Researcher: How does a binder cover greasy helical side chains, accommodate the lysines among them and satisfy the backbone of an exposed strand edge? That is the problem at this site on a bacterial plasmid stabilization system protein.

The target: MYRLVITPNFEDDIKNFVSSHPELKEKLIKSLKELLSDPDHPSLRTHKLGNNSEWSISIDMATRIIFDIKGDEIVLIHIGTHDEVYRP

The starting minibinder: MLDEIGTGFLEAIVAFLIGEISKEEVKEKIKELVELVAELGKNDPEFRELAEQFERNGYKPEDLDDYLIYSVPVVENGKIRSLSEVIIILKR

The predicted pose of the binder on its target:
Amino acid sequence: MYRLVITPNFEDDIKNFVSSHPELKEKLIKSLKELLSDPDHPSLRTHKLGNNSEWSISIDMATRIIFDIKGDEIVLIHIGTHDEVYRP
Amino acid sequence: MLDEIGTGFLEAIVAFLIGEISKEEVKEKIKELVELVAELGKNDPEFRELAEQFERNGYKPEDLDDYLIYSVPVVENGKIRSLSEVIIILKR
Repeated sequence: MYRLVITPNFEDDIKNFVSSHPELKEKLIKSLKELLSDPDHPSLRTHKLGNNSEWSISIDMATRIIFDIKGDEIVLIHIGTHDEVYRP
Repeated sequence: MLDEIGTGFLEAIVAFLIGEISKEEVKEKIKELVELVAELGKNDPEFRELAEQFERNGYKPEDLDDYLIYSVPVVENGKIRSLSEVIIILKR
């Protein structure tokens, strides 16, 4: 089972995101619940980013959470739109 | 009911993270949820199992200088799968 780690940077991100998109708060909670239960659940559309330990899940069609998995810890890094998290 | 209680833990934590409730309020809500689980466990085996897990692990909300740590029930198919920890690293 995983431990969910929330950093101060992610606290800023999640606050700003929900302020801008209050209608997505319920989906965010549901996604975090599912992430704790099963990071590979099909509804999350989990995929690895590049060659590092970072991963992405989808909250909806436009919104993703970026996280790192180290052992039994899921460290939340960033929440934002697809363009914001993937822009080269 | 069990799914709703499990969701309630994360709802309280997210409410704190987005500034809807204070640190003291989220601690109170988590304590209330743990107490509700214990009360419901008097008459419901699934809630009794969850209450026993809270007692065995001894976990209550901790207010450390740098952290808030909460145990959150992970519920699948109407059953308790585990207690997972949510660790909030506090901003200074």

Modeller: Every structure and effect here comes from a computed prediction of the interface, with nothing measured. The binder's third strand pairs with the backbone of target L4 and I6, while its first helix lies against target I14, I29, K33 and L36.

Researcher: Take S to F at position 82, S to I at 84 and I to T at 88. Do these replacements reduce the binder's hold?

Modeller: Yes, the predicted hold is reduced. All lie in the third strand. Binder I84 meets target L4 and L36 but gives up serine's hydrogen bond to the target's Y2 backbone. Binder F82 and T88 only graze target M1 and I6, where their predecessors sat snugly. Any of these losses could contribute.

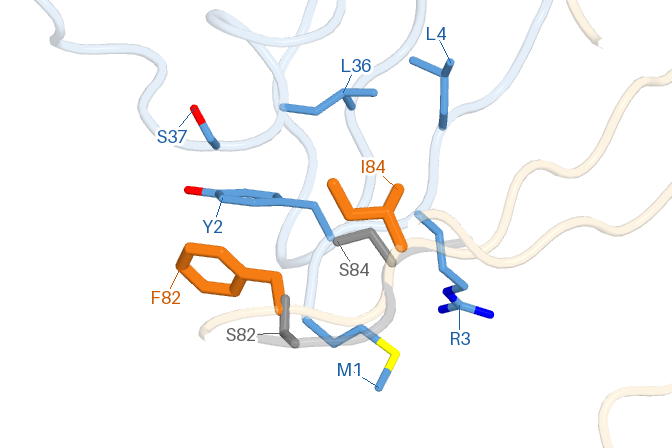
S to I at position 84 and S to F at 82 near target M1, Y2, L4 and L36, with old side chains gray, new ones orange and target residues blue. Throughout, dashed lines are the polar contacts of just the one model drawn; the discussion ignores those that don't recur across predictions.

Researcher: Would a mutant with G to W at position 19, V to Q at 74 and S to W at 82 bind more weakly or more strongly?

Modeller: Far more weakly, the prediction says. Originally these loop and strand positions lie by target K15, S37 and M1, respectively. The mutant cannot be placed reliably, so crowding by the tryptophans is only a guess.

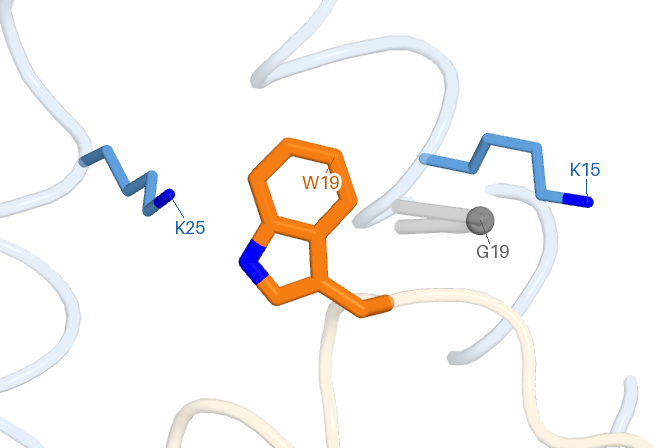
G to W at position 19, overlaid on the earlier pose beside target K15 and K25.

Researcher: P to E at position 45: keep or toss?

Modeller: Either, as predicted binding is about the same; proline stays. Neither residue makes lasting contact with the target from this spot in the third helix.

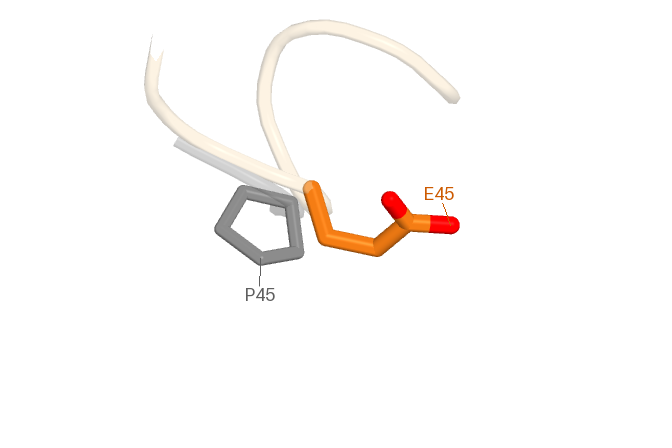
P to E at position 45, with no target residue close enough to draw.

Researcher: Do D to E at position 3, V to E at 74 and E to N at 85 loosen the hold?

Modeller: Yes, the modelled hold is looser. Binder N85 keeps the strand pairing but, being neutral, loses the salt bridge to target R3. Binder E74 brings a charge against greasy target L36, while position 3 still only brushes target K33. Hydrogen bonds to target Y2 and S37 also disappear, so the cause is unresolved.

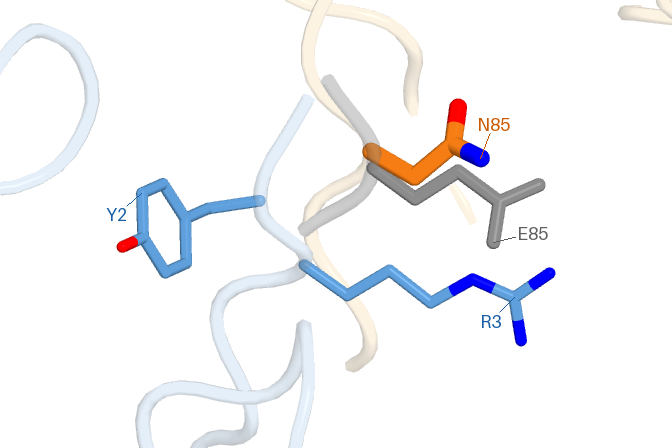
E to N at position 85, beside target Y2 and R3.

Researcher: Would L to F at position 10 make binding weaker or stronger?

Modeller: Stronger, by prediction, and this becomes the best design so far. From the first helix, leucine touches target K33 and L36; phenylalanine also reaches L32, probably filling that hydrophobic patch better. Elsewhere, binder D3 gains a backbone hydrogen bond to target K33, binder V74 meets target L36, and binder R81 replaces E76 in bonding to target S37.

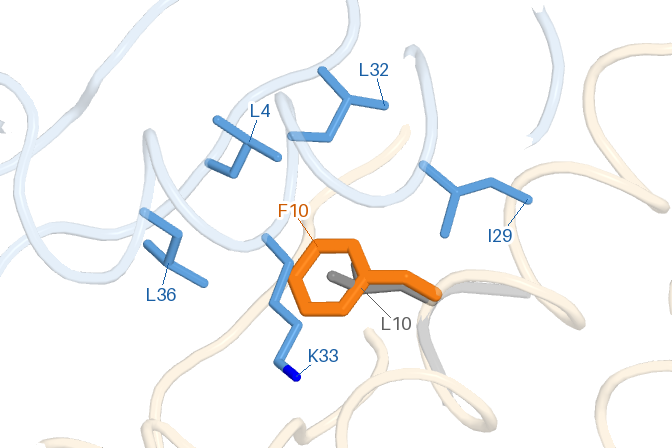
L to F at position 10, among target L4, I29, L32, K33 and L36.

Researcher: With F10 in place, I to F at position 30, E to K at 76 and K to P at 91: keep or toss?

Modeller: Either; computed binding hardly moves, and none is carried forward. Position 30, in the second helix, stays off the target. Binder K76 reaches target D38, while P91, in the terminal loop, still touches target P8 but loses lysine's salt bridge to target D12.

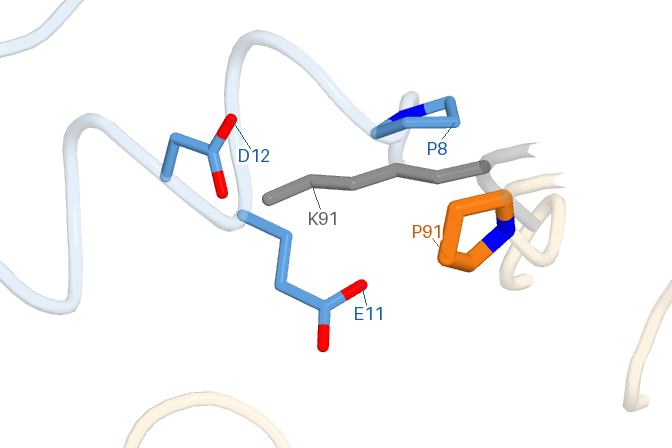
K to P at position 91, near target P8, E11 and D12.

Researcher: Does E to K at position 76 alone reduce the hold?

Modeller: No, the predicted hold is essentially unaffected, so glutamate stays. On the second strand, lysine touches target D38 where glutamate has no regular partner. A hydrogen bond to target S37 also passes from binder R81 to V75, with no evident net benefit.

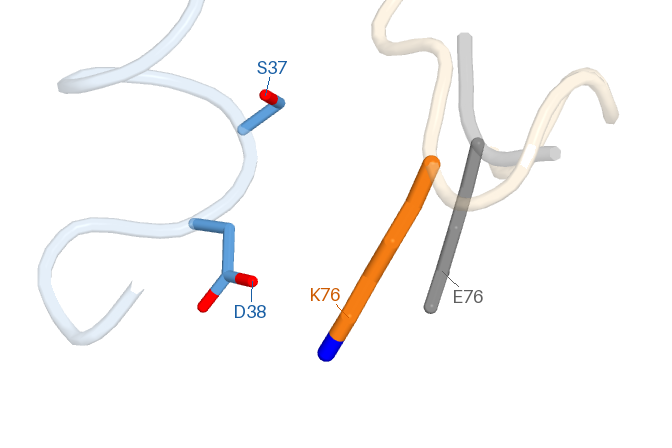
E to K at position 76, beside target S37 and D38.

Researcher: Would E to D at position 85 bind more weakly than the best design so far, or more strongly?

Modeller: Probably neither; the predictions are roughly equal, and E85 stays. The shorter aspartate loses the salt bridge to target R3 but still rests against it and pairs with the target's L4 backbone. That suggests the bridge is dispensable here.

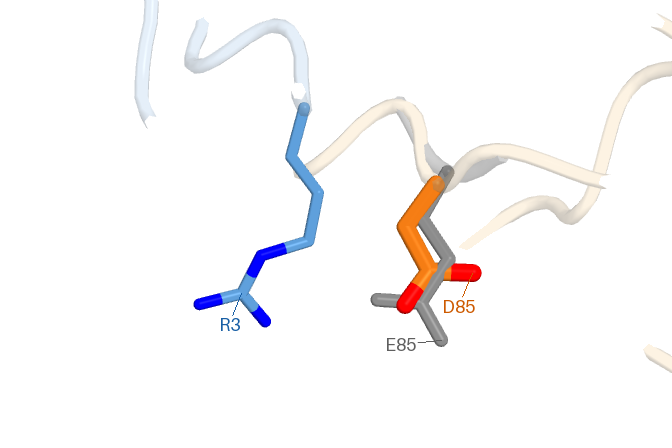
E to D at position 85, beside target R3.

Researcher: G to T at position 6, E to D at 85 and K to P at 91: keep or toss?

Modeller: Keep; predicted binding improves, making this the best design so far. In the first helix, T6 offers a hydroxyl and hydrogen-bonds to target K33, which glycine only skims. Binder D85 retains the salt bridge to target R3 this time, while binder P91 loses the one to target D12. Threonine is the plausible contributor, since the other replacements appear in neutral mutants, but it is never tested alone.

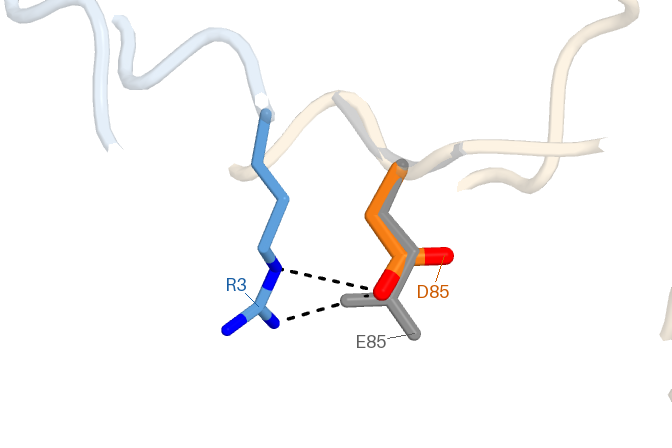
E to D at position 85 in this combination, with target R3.

Researcher: On that background, do Y to F at position 70, E to K at 76 and S to G at 82 weaken the grip?

Modeller: No, the modelled grip is much the same, and none is adopted. Position 70 stays off the target, and position 82 hardly reaches target M1 either way. Binder K76 forms a salt bridge with target D38, but exposed charge pairs often gain little because water competes for them.

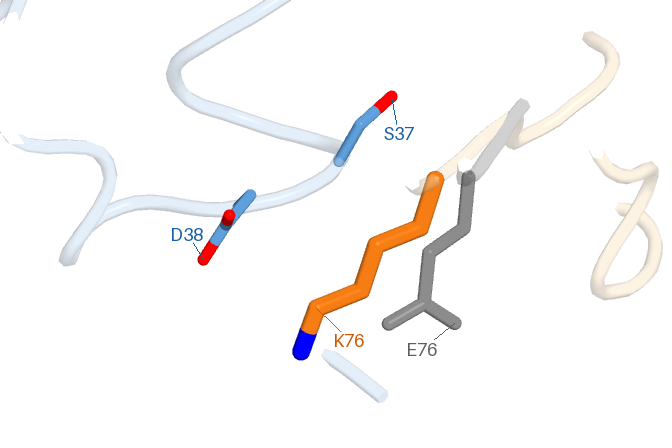
E to K at position 76, near target S37 and D38.

Researcher: Weaker or stronger with F to W at position 10, E to K at 76 and R to L at 81?

Modeller: Weaker is the expectation. Binder W10 gains target L4 but loses L36, and binder D3 and T6 lose their hydrogen bonds to target K33. The larger ring may shift the helix. However, binder L81 also gives up arginine's contact with target M1, and binder K76 only grazes the target, so tryptophan cannot take sole blame.

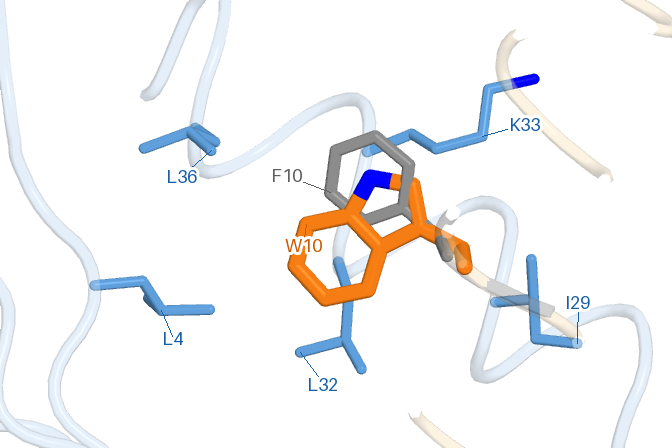
F to W at position 10, among target L4, L32, K33 and L36.

Researcher: E to P at position 11, D to P at 85 and I to L at 87: keep or toss?

Modeller: Toss; predicted binding worsens greatly, and no trustworthy arrangement emerges. Beforehand, binder E11 rests on target I29, while binder D85 and I87 pair with the target strand. Proline lacks a backbone amide hydrogen, so it could disrupt both the helix and the pairing.

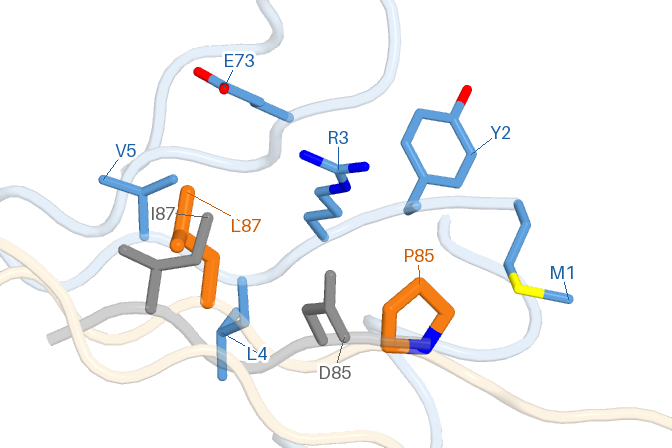
I to L at position 87 and D to P at 85, near target R3, L4 and V5.

Researcher: Does E to R at position 20 reduce the hold?

Modeller: Yes, the computed hold is reduced. This loop glutamate forms a salt bridge with target K25, whereas arginine finds no stable partner. Hydrogen bonds to target K33 and S37 also vanish. A negative charge seems to suit the neighbouring lysine better than another positive one.

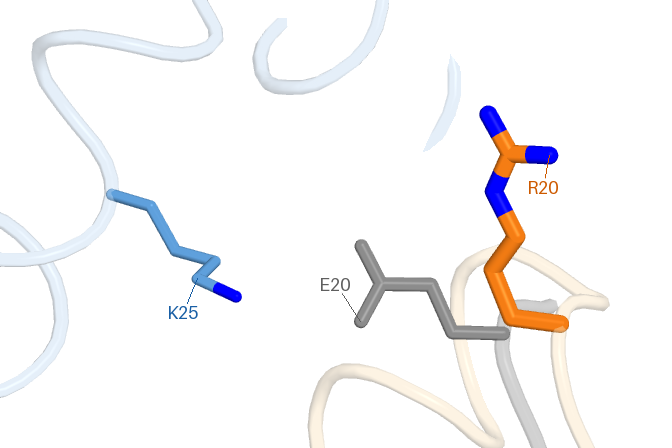
E to R at position 20, beside target K25.

Researcher: Would F to I at position 10, V to L at 14 and V to A at 75 bind more weakly or more strongly?

Modeller: Much more weakly, as modelled. Binder I10 trades target L36 for I29, and binder L14 spreads beyond target I29 to I14, K25 and L28. Binder A75 keeps its backbone bond to target S37. Meanwhile binder L17 leaves target I14, and binder D3 and T6 lose their bonds to target K33, suggesting a less well seated helix despite the added contacts.

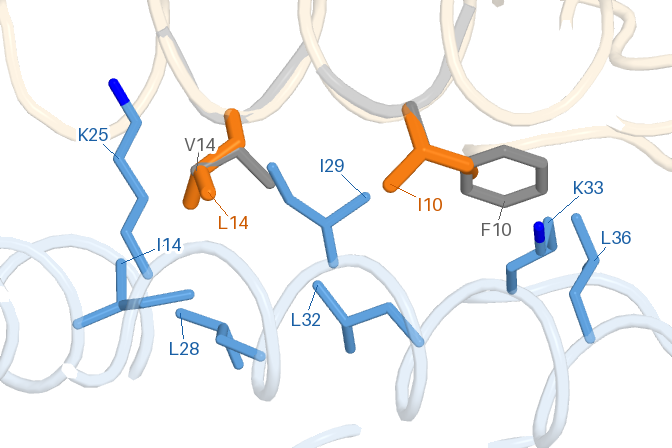
F to I at position 10 and V to L at 14, facing target I14, K25, L28, I29, L32 and L36.

Researcher: P to K at position 61: keep or toss?

Modeller: Either; expected binding is about level, and proline remains. This loop position has no consistent target contact with either side chain.

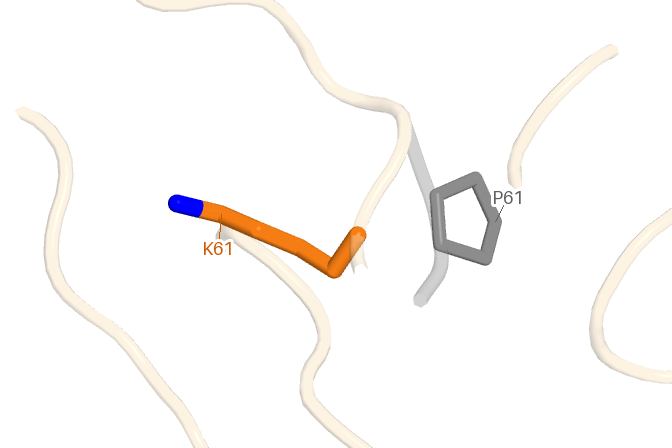
P to K at position 61, with no target residue within drawing range.

Researcher: Does E to Y at position 11 loosen the hold?

Modeller: No, the predicted hold is about the same, so glutamate stays. Both residues lean on target I29 from the first helix, and the ring finds no additional partner.

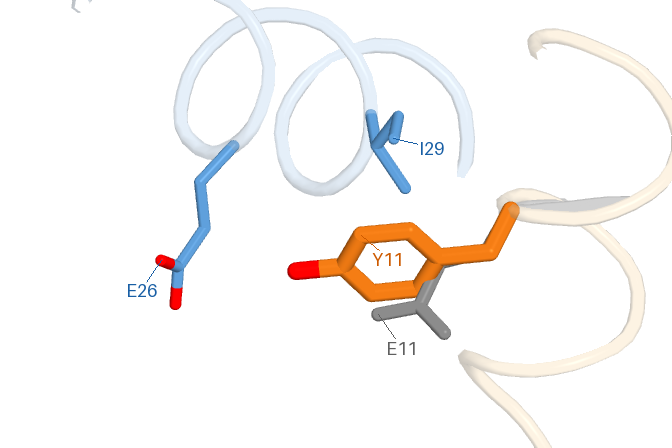
E to Y at position 11, near target E26 and I29.

Researcher: Weaker or stronger with R to Q at position 81?

Modeller: Probably neither; computed binding is roughly equal, and arginine is retained. Glutamine loses arginine's contact with target M1, and binder S84, on the same strand, loses it too. That terminal methionine apparently contributes little through these contacts.

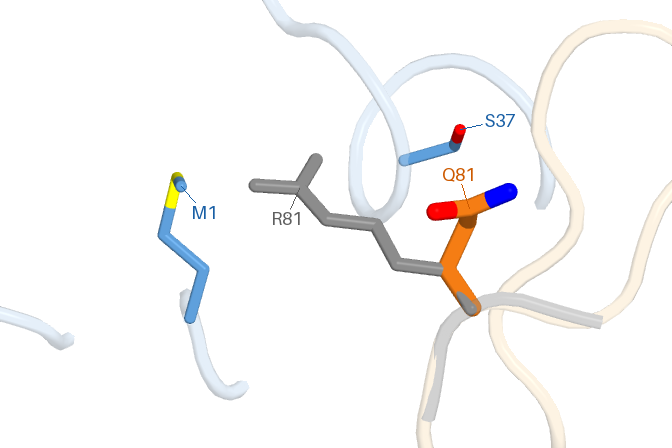
R to Q at position 81, near target M1 and S37.

Researcher: T to E at position 7, V to G at 75 and I to L at 89: keep or toss?

Modeller: Toss; modelled binding worsens sharply. Binder E7 turns a hydrogen bond with target K33 into a salt bridge, but binder D3 and T6 lose their bonds to that lysine. Binder G75 lets go of target S37. Binder L89 loses isoleucine's contacts with target V5 and P8 and its backbone pairing with I6. Valine and isoleucine favor strands, so replacing them may loosen the sheet, though no replacement is isolated.

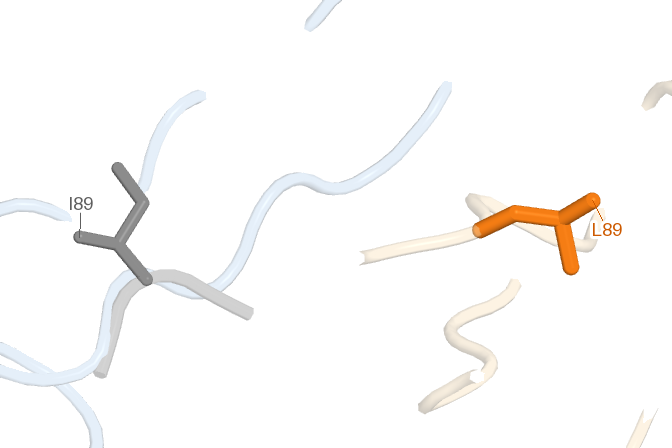
I to L at position 89, with the old binder overlaid on the new pose and no target residue close enough to draw.

Researcher: Does V to Y at position 14 reduce the hold?

Modeller: Yes, the predicted hold is reduced. Valine sits against target I29, whereas tyrosine reaches target K25 and L28 instead. Along the same helix, binder F10 loses target L36, binder I18 loses target V18, and binder T6 loses its hydrogen bond to target K33. The ring is probably too bulky for this seat.

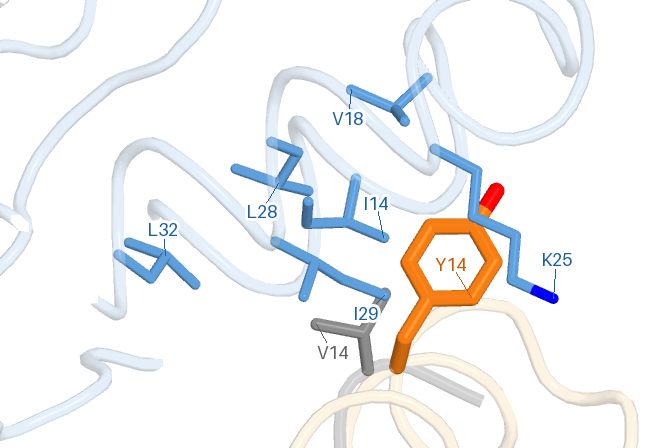
V to Y at position 14, among target V18, K25, L28 and I29.

Researcher: Which design is best overall?

Modeller: The one combining G to T at position 6, L to F at 10, E to D at 85 and K to P at 91. It is predicted to bind far better than the start, with a confidently modelled interface.

Its sequence: MLDEITTGFFEAIVAFLIGEISKEEVKEKIKELVELVAELGKNDPEFRELAEQFERNGYKPEDLDDYLIYSVPVVENGKIRSLSDVIIILPR

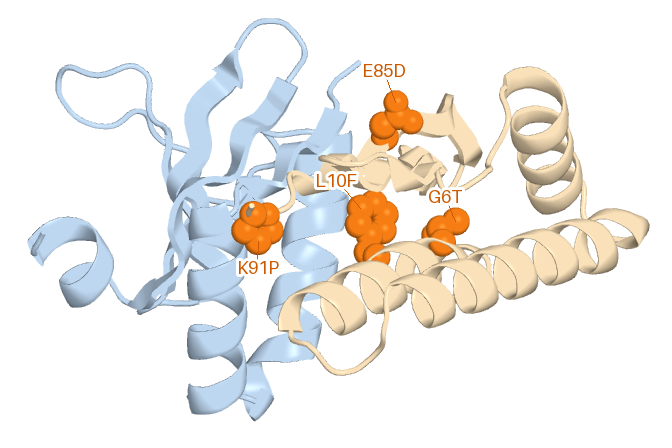
The whole final complex, with the target pale blue, the binder pale orange and side chains that differ from the start as orange spheres.

Researcher: What does this target want from a binder?

Modeller: The predictions favor a closely fitted helix beside a paired strand. On the helix, they favor phenylalanine at position 10 against target L32, K33 and L36, compact valine at 14 against target I29, and small hydrogen-bonding residues at 6 and 7 beside target K33. Binder L17 and I18, never varied, cover the patch around target I14, and position 20 does better with an acid facing target K25.

On the strand, they favor keeping binder positions 85, 87 and 89 paired with target L4 and I6, with an acid at 85 and branched hydrophobic residues from 86 to 89. Binder V74 and V75 add support around target S37. The evidence for these strand positions comes mostly from combined replacements.

The predictions argue against a large ring at 14 or a positive charge at 20 and, less certainly, against tryptophan or isoleucine at 10 and proline within the contacting helix or strand.